The target is a helicase ATP-binding domain-containing protein from Rhabditida, possibly a single domain of it.

Target sequence: MIVPIIIQFLFEKTSKFFSRPMNLIAQAQSGTGKTATFVLTMLSRVVPSNKWPQCLCLAPTYELAMQIGQVVQKMSEFLPEIKIRYAVKGERMSRGEKIEEQIIIGTPGKMLDWVMKLRVIDPSKIICLVLDEADVMISQQGHQDQSIRLHKFRMIGVR

Starting minibinder sequence: EPRTAYVYLDANGNVVAVLVVFRDPDGSTRREAFPEARLEGDRLYVYVDRDGEYYEYVFRRAR

Structure prediction before any mutation:
């Protein structure tokens, strides 16, 4: 479980290193460290005042998409202007509907429908595309194809 | 001038990552992510790889 805290601080100094410090390299991550890292990337890149989709996050299953959404909600506890929308089965979306949420989390097929068929997501405004469990999604033939088609809209900025 | 940081801790109290809030001269804010960070005593250490060079930024807790 990840716990957010707020700290006020003052800049003290900067040091230049020729190589990464060894103790930092050996730092162990928690069981949610990988998810926290790409969620942090989305939260840092989103411009909250822009009320339109900016980040797309793909997960291979409904359950994983919902789990990622819970992490985003937890990590954005002190950033209430950032909203998420789920592009998963069971979620209704109509052509011409306006999405104001900045982060869209969903499965590749549903996300592709929203971008390509319903056109409720403007791909030119997407600054970040995240593929959670990329090795699993690449090994699943259907997900690989759908993820490749989404990539053609030049949504890649996340590692 | 004091800056706001959102520090994310794991169950053991270890820093997983930090978001630092910057205020631009026009009054708007932006956030920068530091996925390599540590909190030690009253100091926050964040690490940046920039243009092939590795930097450590040290901040002191204001209050």
């Amino acid at each position: 479980m990840i716990v957010p805290i707020i700290i006020q601080f003052l800049f003290e100094k900067t040091s230049k290193f020729f190589s990464r410090p060894m103790n930092l390299i050996a730092q162990a991550q928690s069981g949610t460290g990988k998810t926290a890292t790409f969620v942090l990337t989305m939260l840092s890149r989103v411009v909250p005042s822009n009320k339109w989709p900016q980040c797309l996050c793909l997960a291979p299953t409904y359950e994983l998409a919902m789990q990622i959404g819970q992490v985003v909600q937890k990590m954005s506890e002190f950033l209430p202007e950032i909203k998420i929308r789920y592009a998963v089965k069971g979620e209704r979306m109509s052509r011409g509907e306006k999405i104001e949420e900045q982060i869209i989390i969903g499965t590749p097929g549903k996300m592709l429908d929203w971008v390509m068929k319903l056109r409720v997501i403007d791909p030119s405004k997407i600054i970040c595309l995240v593929l959670d469990e990329a090795d699993v999604m690449i090994s699943q033939q259907g997900h690989q194809d759908q993820s490749i088609r989404l990539h053609k809209f030049r949504m890649i900025g996340v590692r | 001038e004091p800056r706001t940081a959102y520090v994310y801790l794991d169950a053991n109290g270890n820093v997983v990552a930090v978001l630092v809030v910057f205020r631009d001269p026009d009054g708007s804010t932006r956030r920068e992510a530091f996925p390599e960070a540590r909190l030690e005593g009253d100091r926050l250490y964040v690490y940046v790889d920039r243009d092939g060079e590795y930097y450590e930024y040290v901040f002191r807790r204001a209050r």

All structures and changes in binding described here are computed, and none has been confirmed by measurement.

For the variant with F to E at position 59, R to Y at 61 and A to S at 62 of the binder, predicted affinity falls relative to the reference, the best design so far and initially the starting one. In the reference's last strand and tail, F59 rests against target F9, L10 and F11, R61 against target I7, and A62 pairs with the backbone of target Q8. The variant cannot be placed reliably. A carboxylate among hydrophobic residues is a plausible cause, though it is not tested alone.

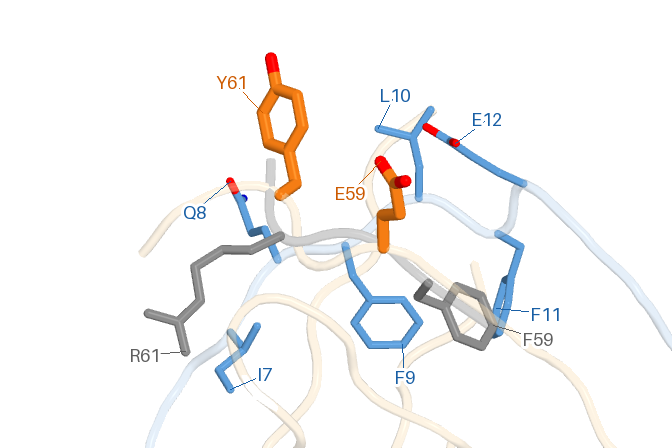
F to E at position 59 and R to Y at 61 beside target I7 to E12, with old side chains gray, new ones orange and target residues blue. These views use one predicted model apiece and draw its polar contacts as dashes; the text counts only contacts that most of the models share.

With D to Q at position 49 and F to Y at 59, predicted affinity is maintained. Binder D49 only grazes target R20, and Q49 finds no lasting partner. Y59 keeps the contacts with target F9, L10 and F11, suggesting that this site accepts either aromatic ring. The reference is unchanged.

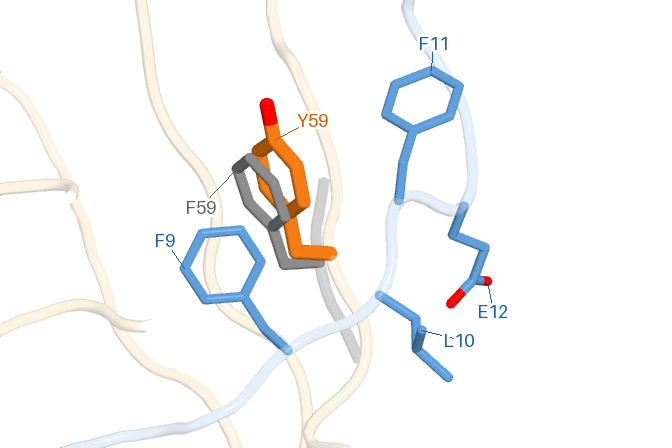
F to Y at position 59, with target F9, L10, F11 and E12.

The predicted effect on affinity of Y to V at position 8, L to Y at 39 and E to L at 56 is detrimental. Binder Y8, in the first strand, contacts target I2, P4, L40 and M75 and hydrogen-bonds to the M75 backbone. Binder L39 touches target I7, while E56 pairs with target S15 and lies against F17. No dependable complex emerges. Valine lacks tyrosine's reach and hydroxyl, but any of these mutations could contribute.

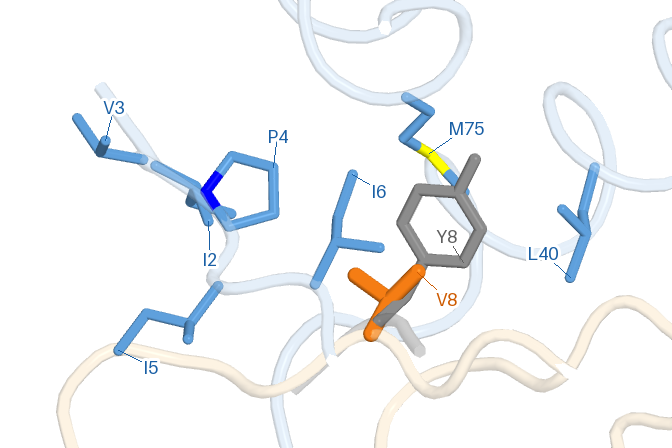
Y to V at position 8, with target I2 to I6, L40 and M75.

Following Y to P at position 8, T to P at 29 and R to V at 31, the complex is predicted to be less stable. Binder T29 has no regular target partner, but R31 hydrogen-bonds to the backbone of target L43 and V46, which valine's side chain cannot do. The Y8 ring is also removed, and the prolines enter strands, where their missing amide hydrogen can disrupt pairing. The variant's position on the target is unresolved.

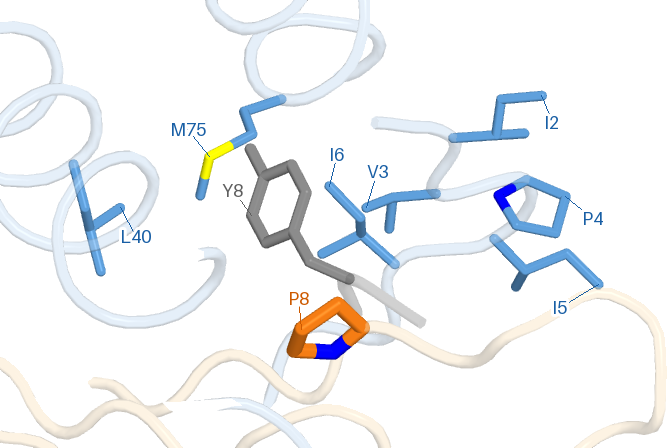
Y to P at position 8, with target I2 to I6, L40 and M75.

The predicted outcome of R to N at position 3 and E to L at 56 for engagement of the target is a loss. Binder R3 pairs with and rests on target F9, and E56 pairs with target S15. Either replacement could in principle keep those backbone bonds, so the contacts do not explain why no reliable arrangement is found.

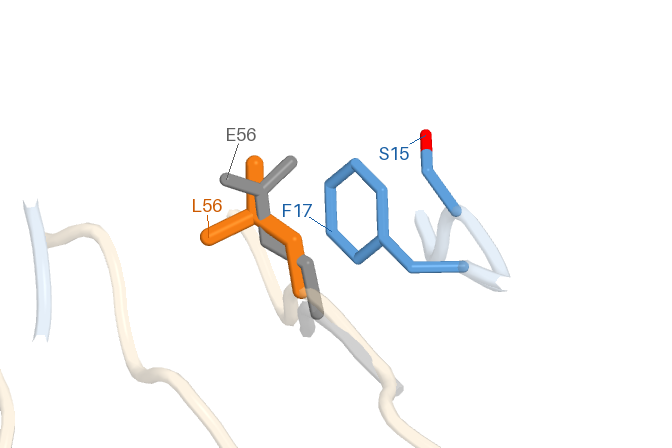
E to L at position 56, with target S15 and F17.

Following V to I at position 7, F to L at 34 and L to I at 39, the binder is expected to bind less tightly. Binder V7 pairs with target I5 and touches I5 and I7, L39 also touches target I7, and loop residue F34 has no consistent target contact. These conservative mutations leave the docking uncertain, perhaps because packing here or within the binder is sensitive to shape.

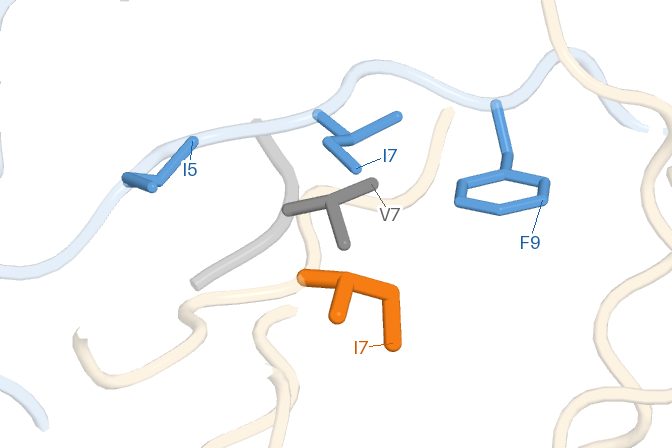
V to I at position 7, with target I5, I7 and F9.

For the variant with E to R at position 1 and Y to E at 57, predicted affinity stays level. Binder residue 1 only brushes target F9 and L10 with either charge, and E57 lies against target T14 as Y57 does. That contact apparently does not need a ring. The starting design remains the reference.

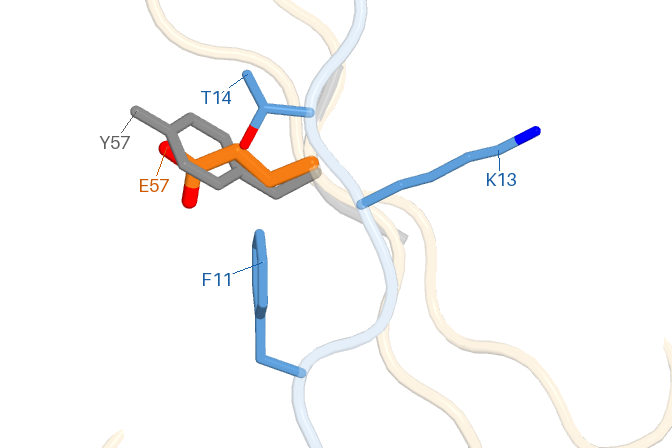
Y to E at position 57, with target F11, K13 and T14.

With R to Y at position 31, Y to D at 54 and V to T at 58, predicted affinity increases. Binder Y31 gives up arginine's hydrogen bonds but keeps target P48 and L79 and adds I82, a hydrophobic patch suited to a ring. D54 trades tyrosine's packing on target F17, R20, P21 and L24 for a salt bridge with R20. T58 keeps the backbone pairing with target E12 and K13.

The binder also shifts, its first strand sliding two residues along the target so that R3 pairs with target F11 and A5 with target F9. No single mutation can be credited, and all three carry forward in the new reference.

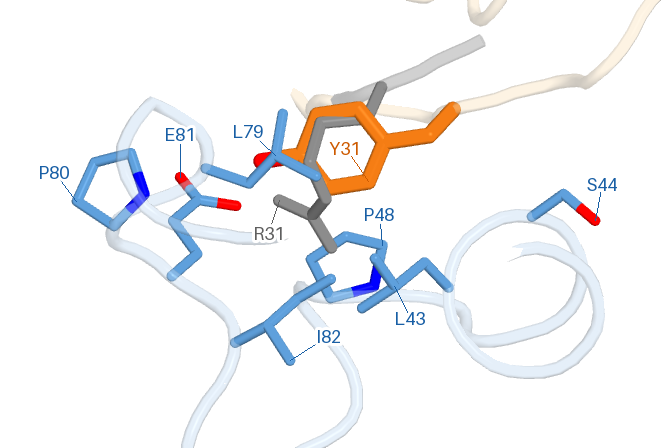
R to Y at position 31, with target L43, S44, P48 and L79 to I82.

The predicted effect on affinity of P to L at position 2 and E to G at 36 is detrimental. Both sit in binder loops, where P2 rests on target F11 and E36 forms a salt bridge with target R20 and touches L24. Glycine removes that charge pair, and both mutations may loosen the backbone. The model does not settle on a trustworthy complex.

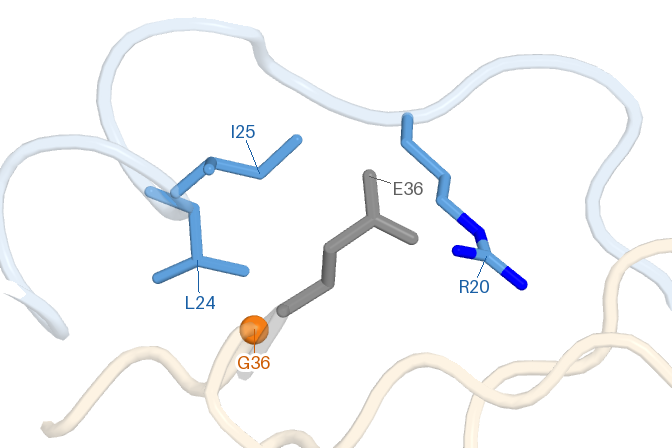
E to G at position 36, with target R20, L24 and I25.

Following Y to S at position 6, the modelled complex is much more stable. Binder Y6 contacts target I6, Q8, F78 and L79 and hydrogen-bonds to Q8, whereas S6 makes only glancing contacts. Further along, binder L9 gains packing on target I5, and D10 reaches target S30 and G31, although R60 loses a salt bridge with target E12. The bulky ring probably keeps the first strand from settling, despite its own contacts. This variant becomes the reference.

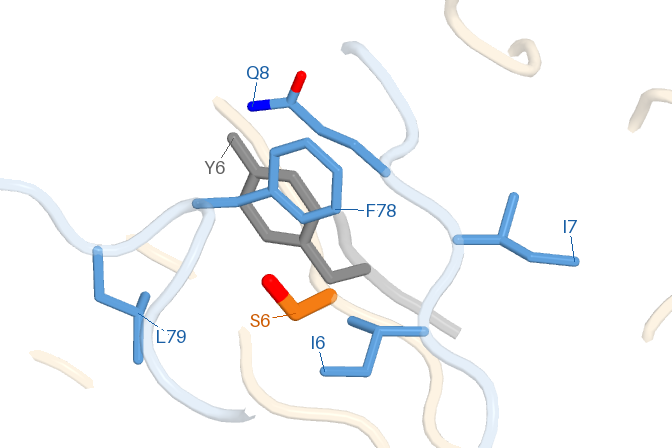
Y to S at position 6, with target I6, I7, Q8, F78 and L79.

For target engagement, the predicted outcome of L to F at position 9, A to Y at 33 and E to Q at 36 is a loss. Binder F9 keeps leucine's contacts with target I5 and I7, and Y33 adds a hydrogen bond to target Q27. However, Q36 reduces the salt bridge with target R20 to a neutral hydrogen bond, and binder D10 leaves target S30 and G31. These losses may outweigh the new contact.

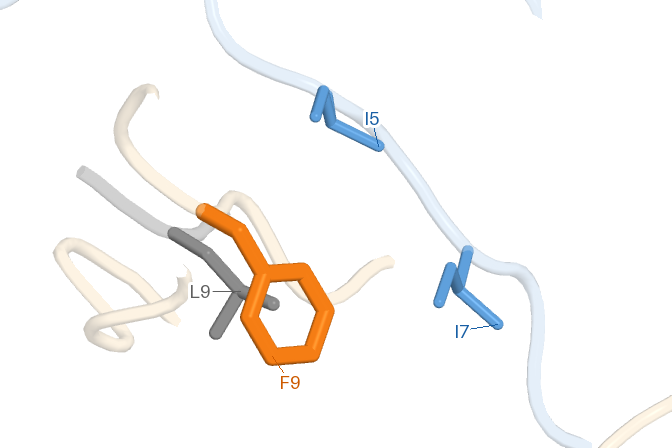
L to F at position 9, with target I5 and I7.

Following A to I at position 5, the binder is expected to bind far less tightly. Binder A5 pairs with the backbone of target F9, and with isoleucine no convincing complex forms in the model. Since this is the only mutation, the likely explanation is too little room for a larger, branched side chain.

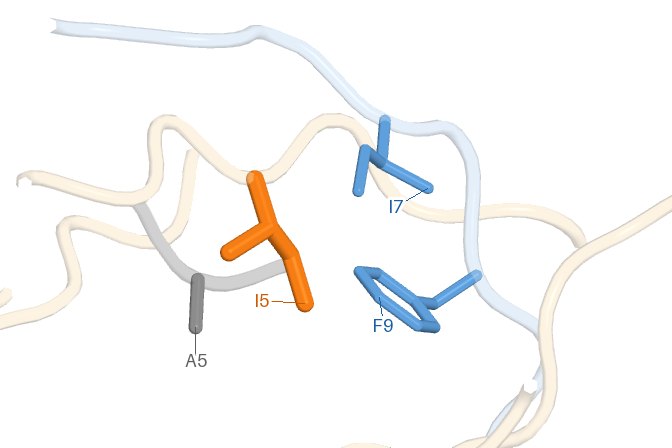
A to I at position 5, with target I7 and F9.

For the variant with V to L at position 7, Y to H at 8 and E to V at 56, predicted affinity falls sharply. In the reference, binder V7 pairs with target I7 and touches F9, Y8 spans target P4, I6, L40 and M75, and E56 lies against target F18. Shorter, more polar histidine may fill the Y8 site poorly, but the placement is too uncertain to separate the causes.

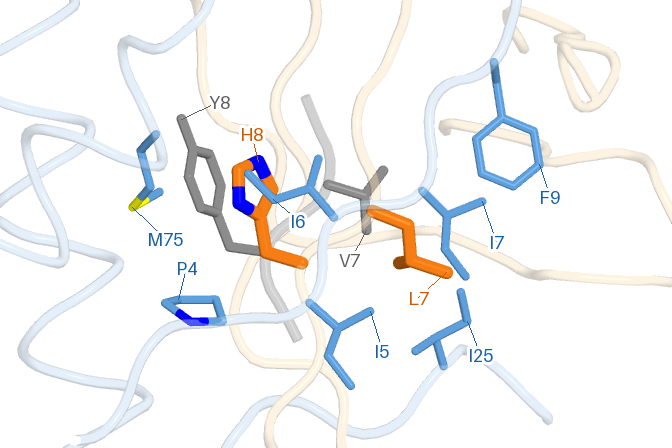
Y to H at position 8 and V to L at 7, with target P4 to I7, F9, I25 and M75.

With P to V at position 2 and E to V at 53, predicted affinity decreases greatly. Binder V2 still touches target F11, but V53 loses glutamate's salt bridge with target K16 and gains no replacement. The lost charge pair may matter, as may proline's rigidity, though the contacts hardly account for so large a drop.

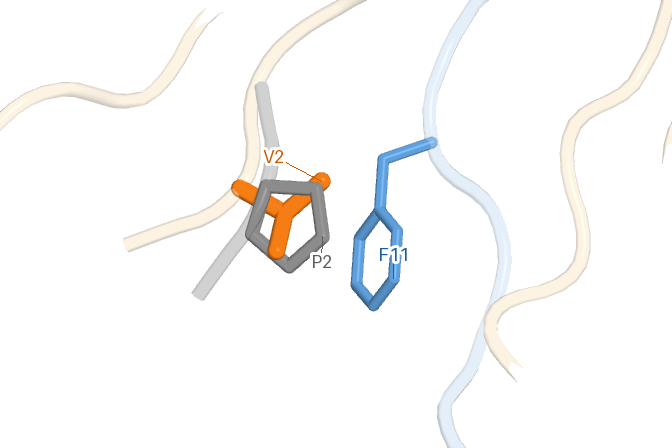
P to V at position 2, with target F11.

The predicted effect on affinity of L to A at position 19 is strongly detrimental. From the binder's second strand, L19 reaches L43 and S44 on a target helix, whereas A19 touches target L40 instead. Binder L9 also loses its packing on target I5, and D10 loses target S30 and G31. Leucine's bulk seems to fill the space against the helix and hold the sheet in position.

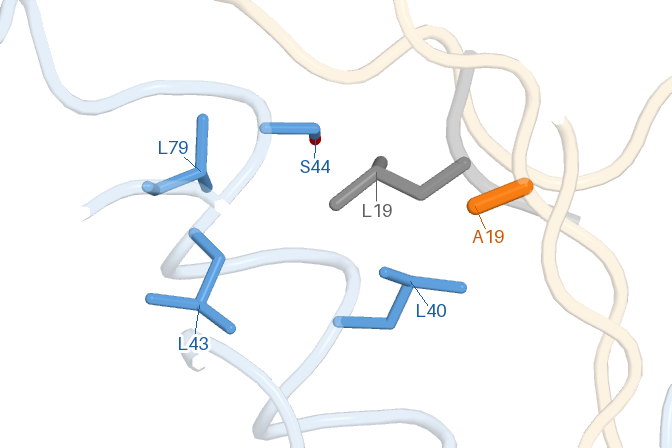
L to A at position 19, with target L40, L43, S44 and L79.

Following R to E at position 3 and A to N at 37, the complex is predicted to be more stable. Binder E3 keeps the backbone pairing with target F11, and residue 37 remains marginal, near target I25. Elsewhere, binder V21 gains contact with target P80, and Y31 hydrogen-bonds to that proline's backbone. The mutated residues' own contacts do not explain the gain. Both mutations enter the reference.

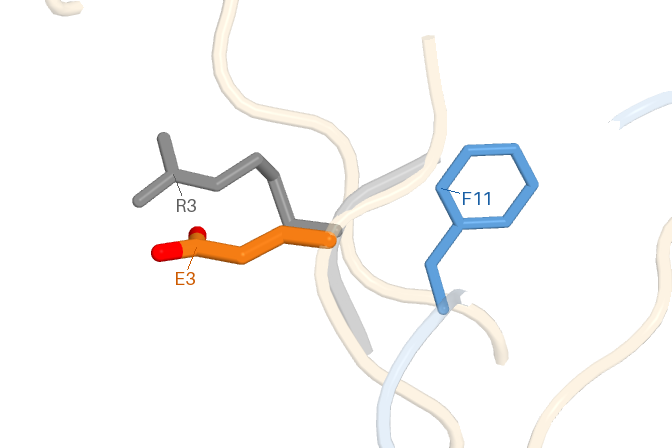
R to E at position 3, with target F11.

The predicted outcome of D to Q at position 54 and F to I at 59 for target engagement is a large loss. Binder D54 touches target F18 and forms a salt bridge with R20, while F59 covers target F9, L10 and F11. The variant lacks both the charge and the ring and has no well-defined binding mode. Either loss could be responsible.

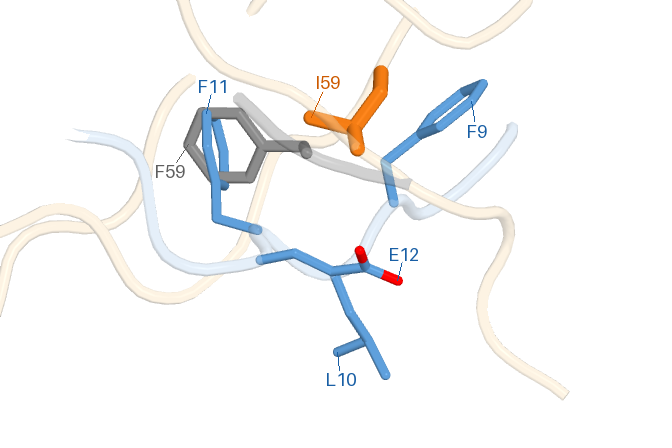
F to I at position 59, with target F9, L10, F11 and E12.

Following T to F at position 29, E to Y at 56 and R to A at 60, the binder is expected to bind about as tightly as the reference. Binder F29 exchanges threonine's hydrogen bonds with target S49 and E81 for packing on P80 and E81. Y56 and A60 retain their backbone pairing with target S15 and L10, respectively, which may matter more than the original side chains. The mutations are not kept.

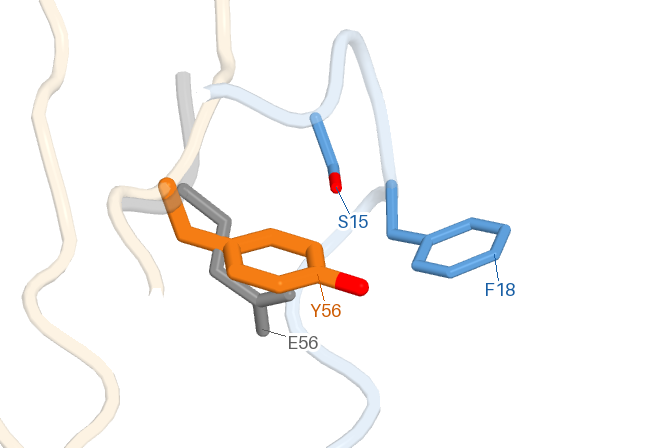
E to Y at position 56, with target S15 and F18.

For the variant with D to N at position 10, E to Y at 56 and R to A at 60, predicted affinity stays level. Binder D10 rests on target G31, while N10 only skims that region. Y56 lies against target S15 and F17 in place of F18, and A60 touches target E12. Backbone pairing again survives, and the reference stands.

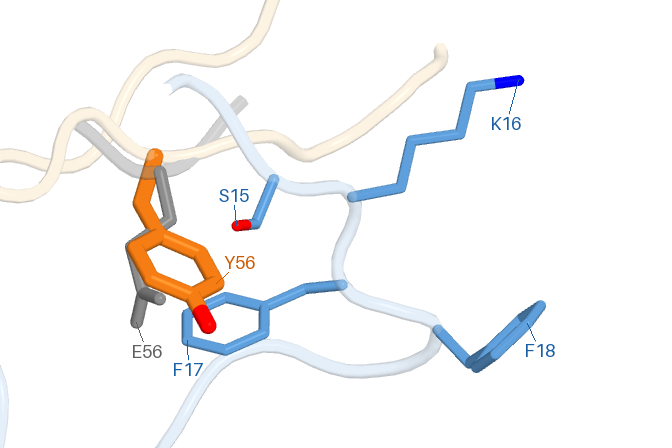
E to Y at position 56, with target S15, K16, F17 and F18.

The best design overall is predicted to bind far better than the start. It carries R to E at position 3, Y to S at 6, R to Y at 31, A to N at 37, Y to D at 54 and V to T at 58.

Final sequence: EPETASVYLDANGNVVAVLVVFRDPDGSTRYEAFPENRLEGDRLYVYVDRDGEDYEYTFRRAR

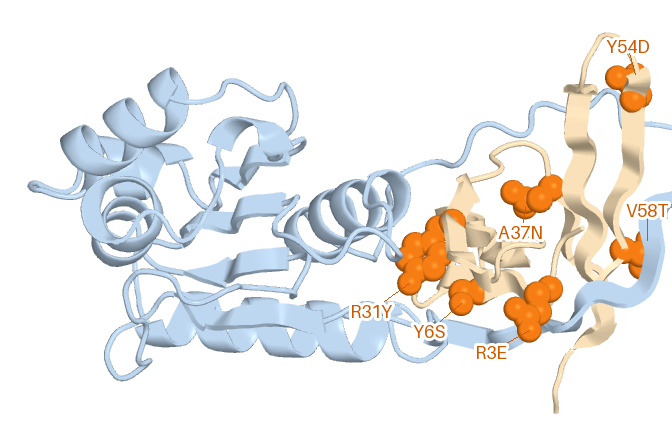
The whole final complex, with the target pale blue, the binder pale orange and side chains that differ from the start as orange spheres.

The predictions favor a binder whose first and last strands pair with the target's backbone from I5 to S15. Single mutations give the clearest guidance: small side chains at binder positions 5 and 6, and leucine's bulk at 19 against target L43 and S44.

Combined mutations give weaker support for binder Y8 against target P4, I6, L40 and M75, for F or Y at 59 against target F9 to F11, and for Y31 against target P48, L79 and I82. They also favor acidic residues at binder 36 and 54 near target R20, and at 53 near target K16. Binder positions 1, 57 and 60 appear tolerant, and 56 accepts tyrosine, although every variant with leucine or valine there fares worse.

The models argue against crowding positions 5 and 6, shrinking 19, and probably against replacing the rings at 8 and 59 with smaller side chains or removing those charges. Extra contacts alone do not ensure better predicted binding, and a smaller residue can be preferable where it appears to let the strands settle.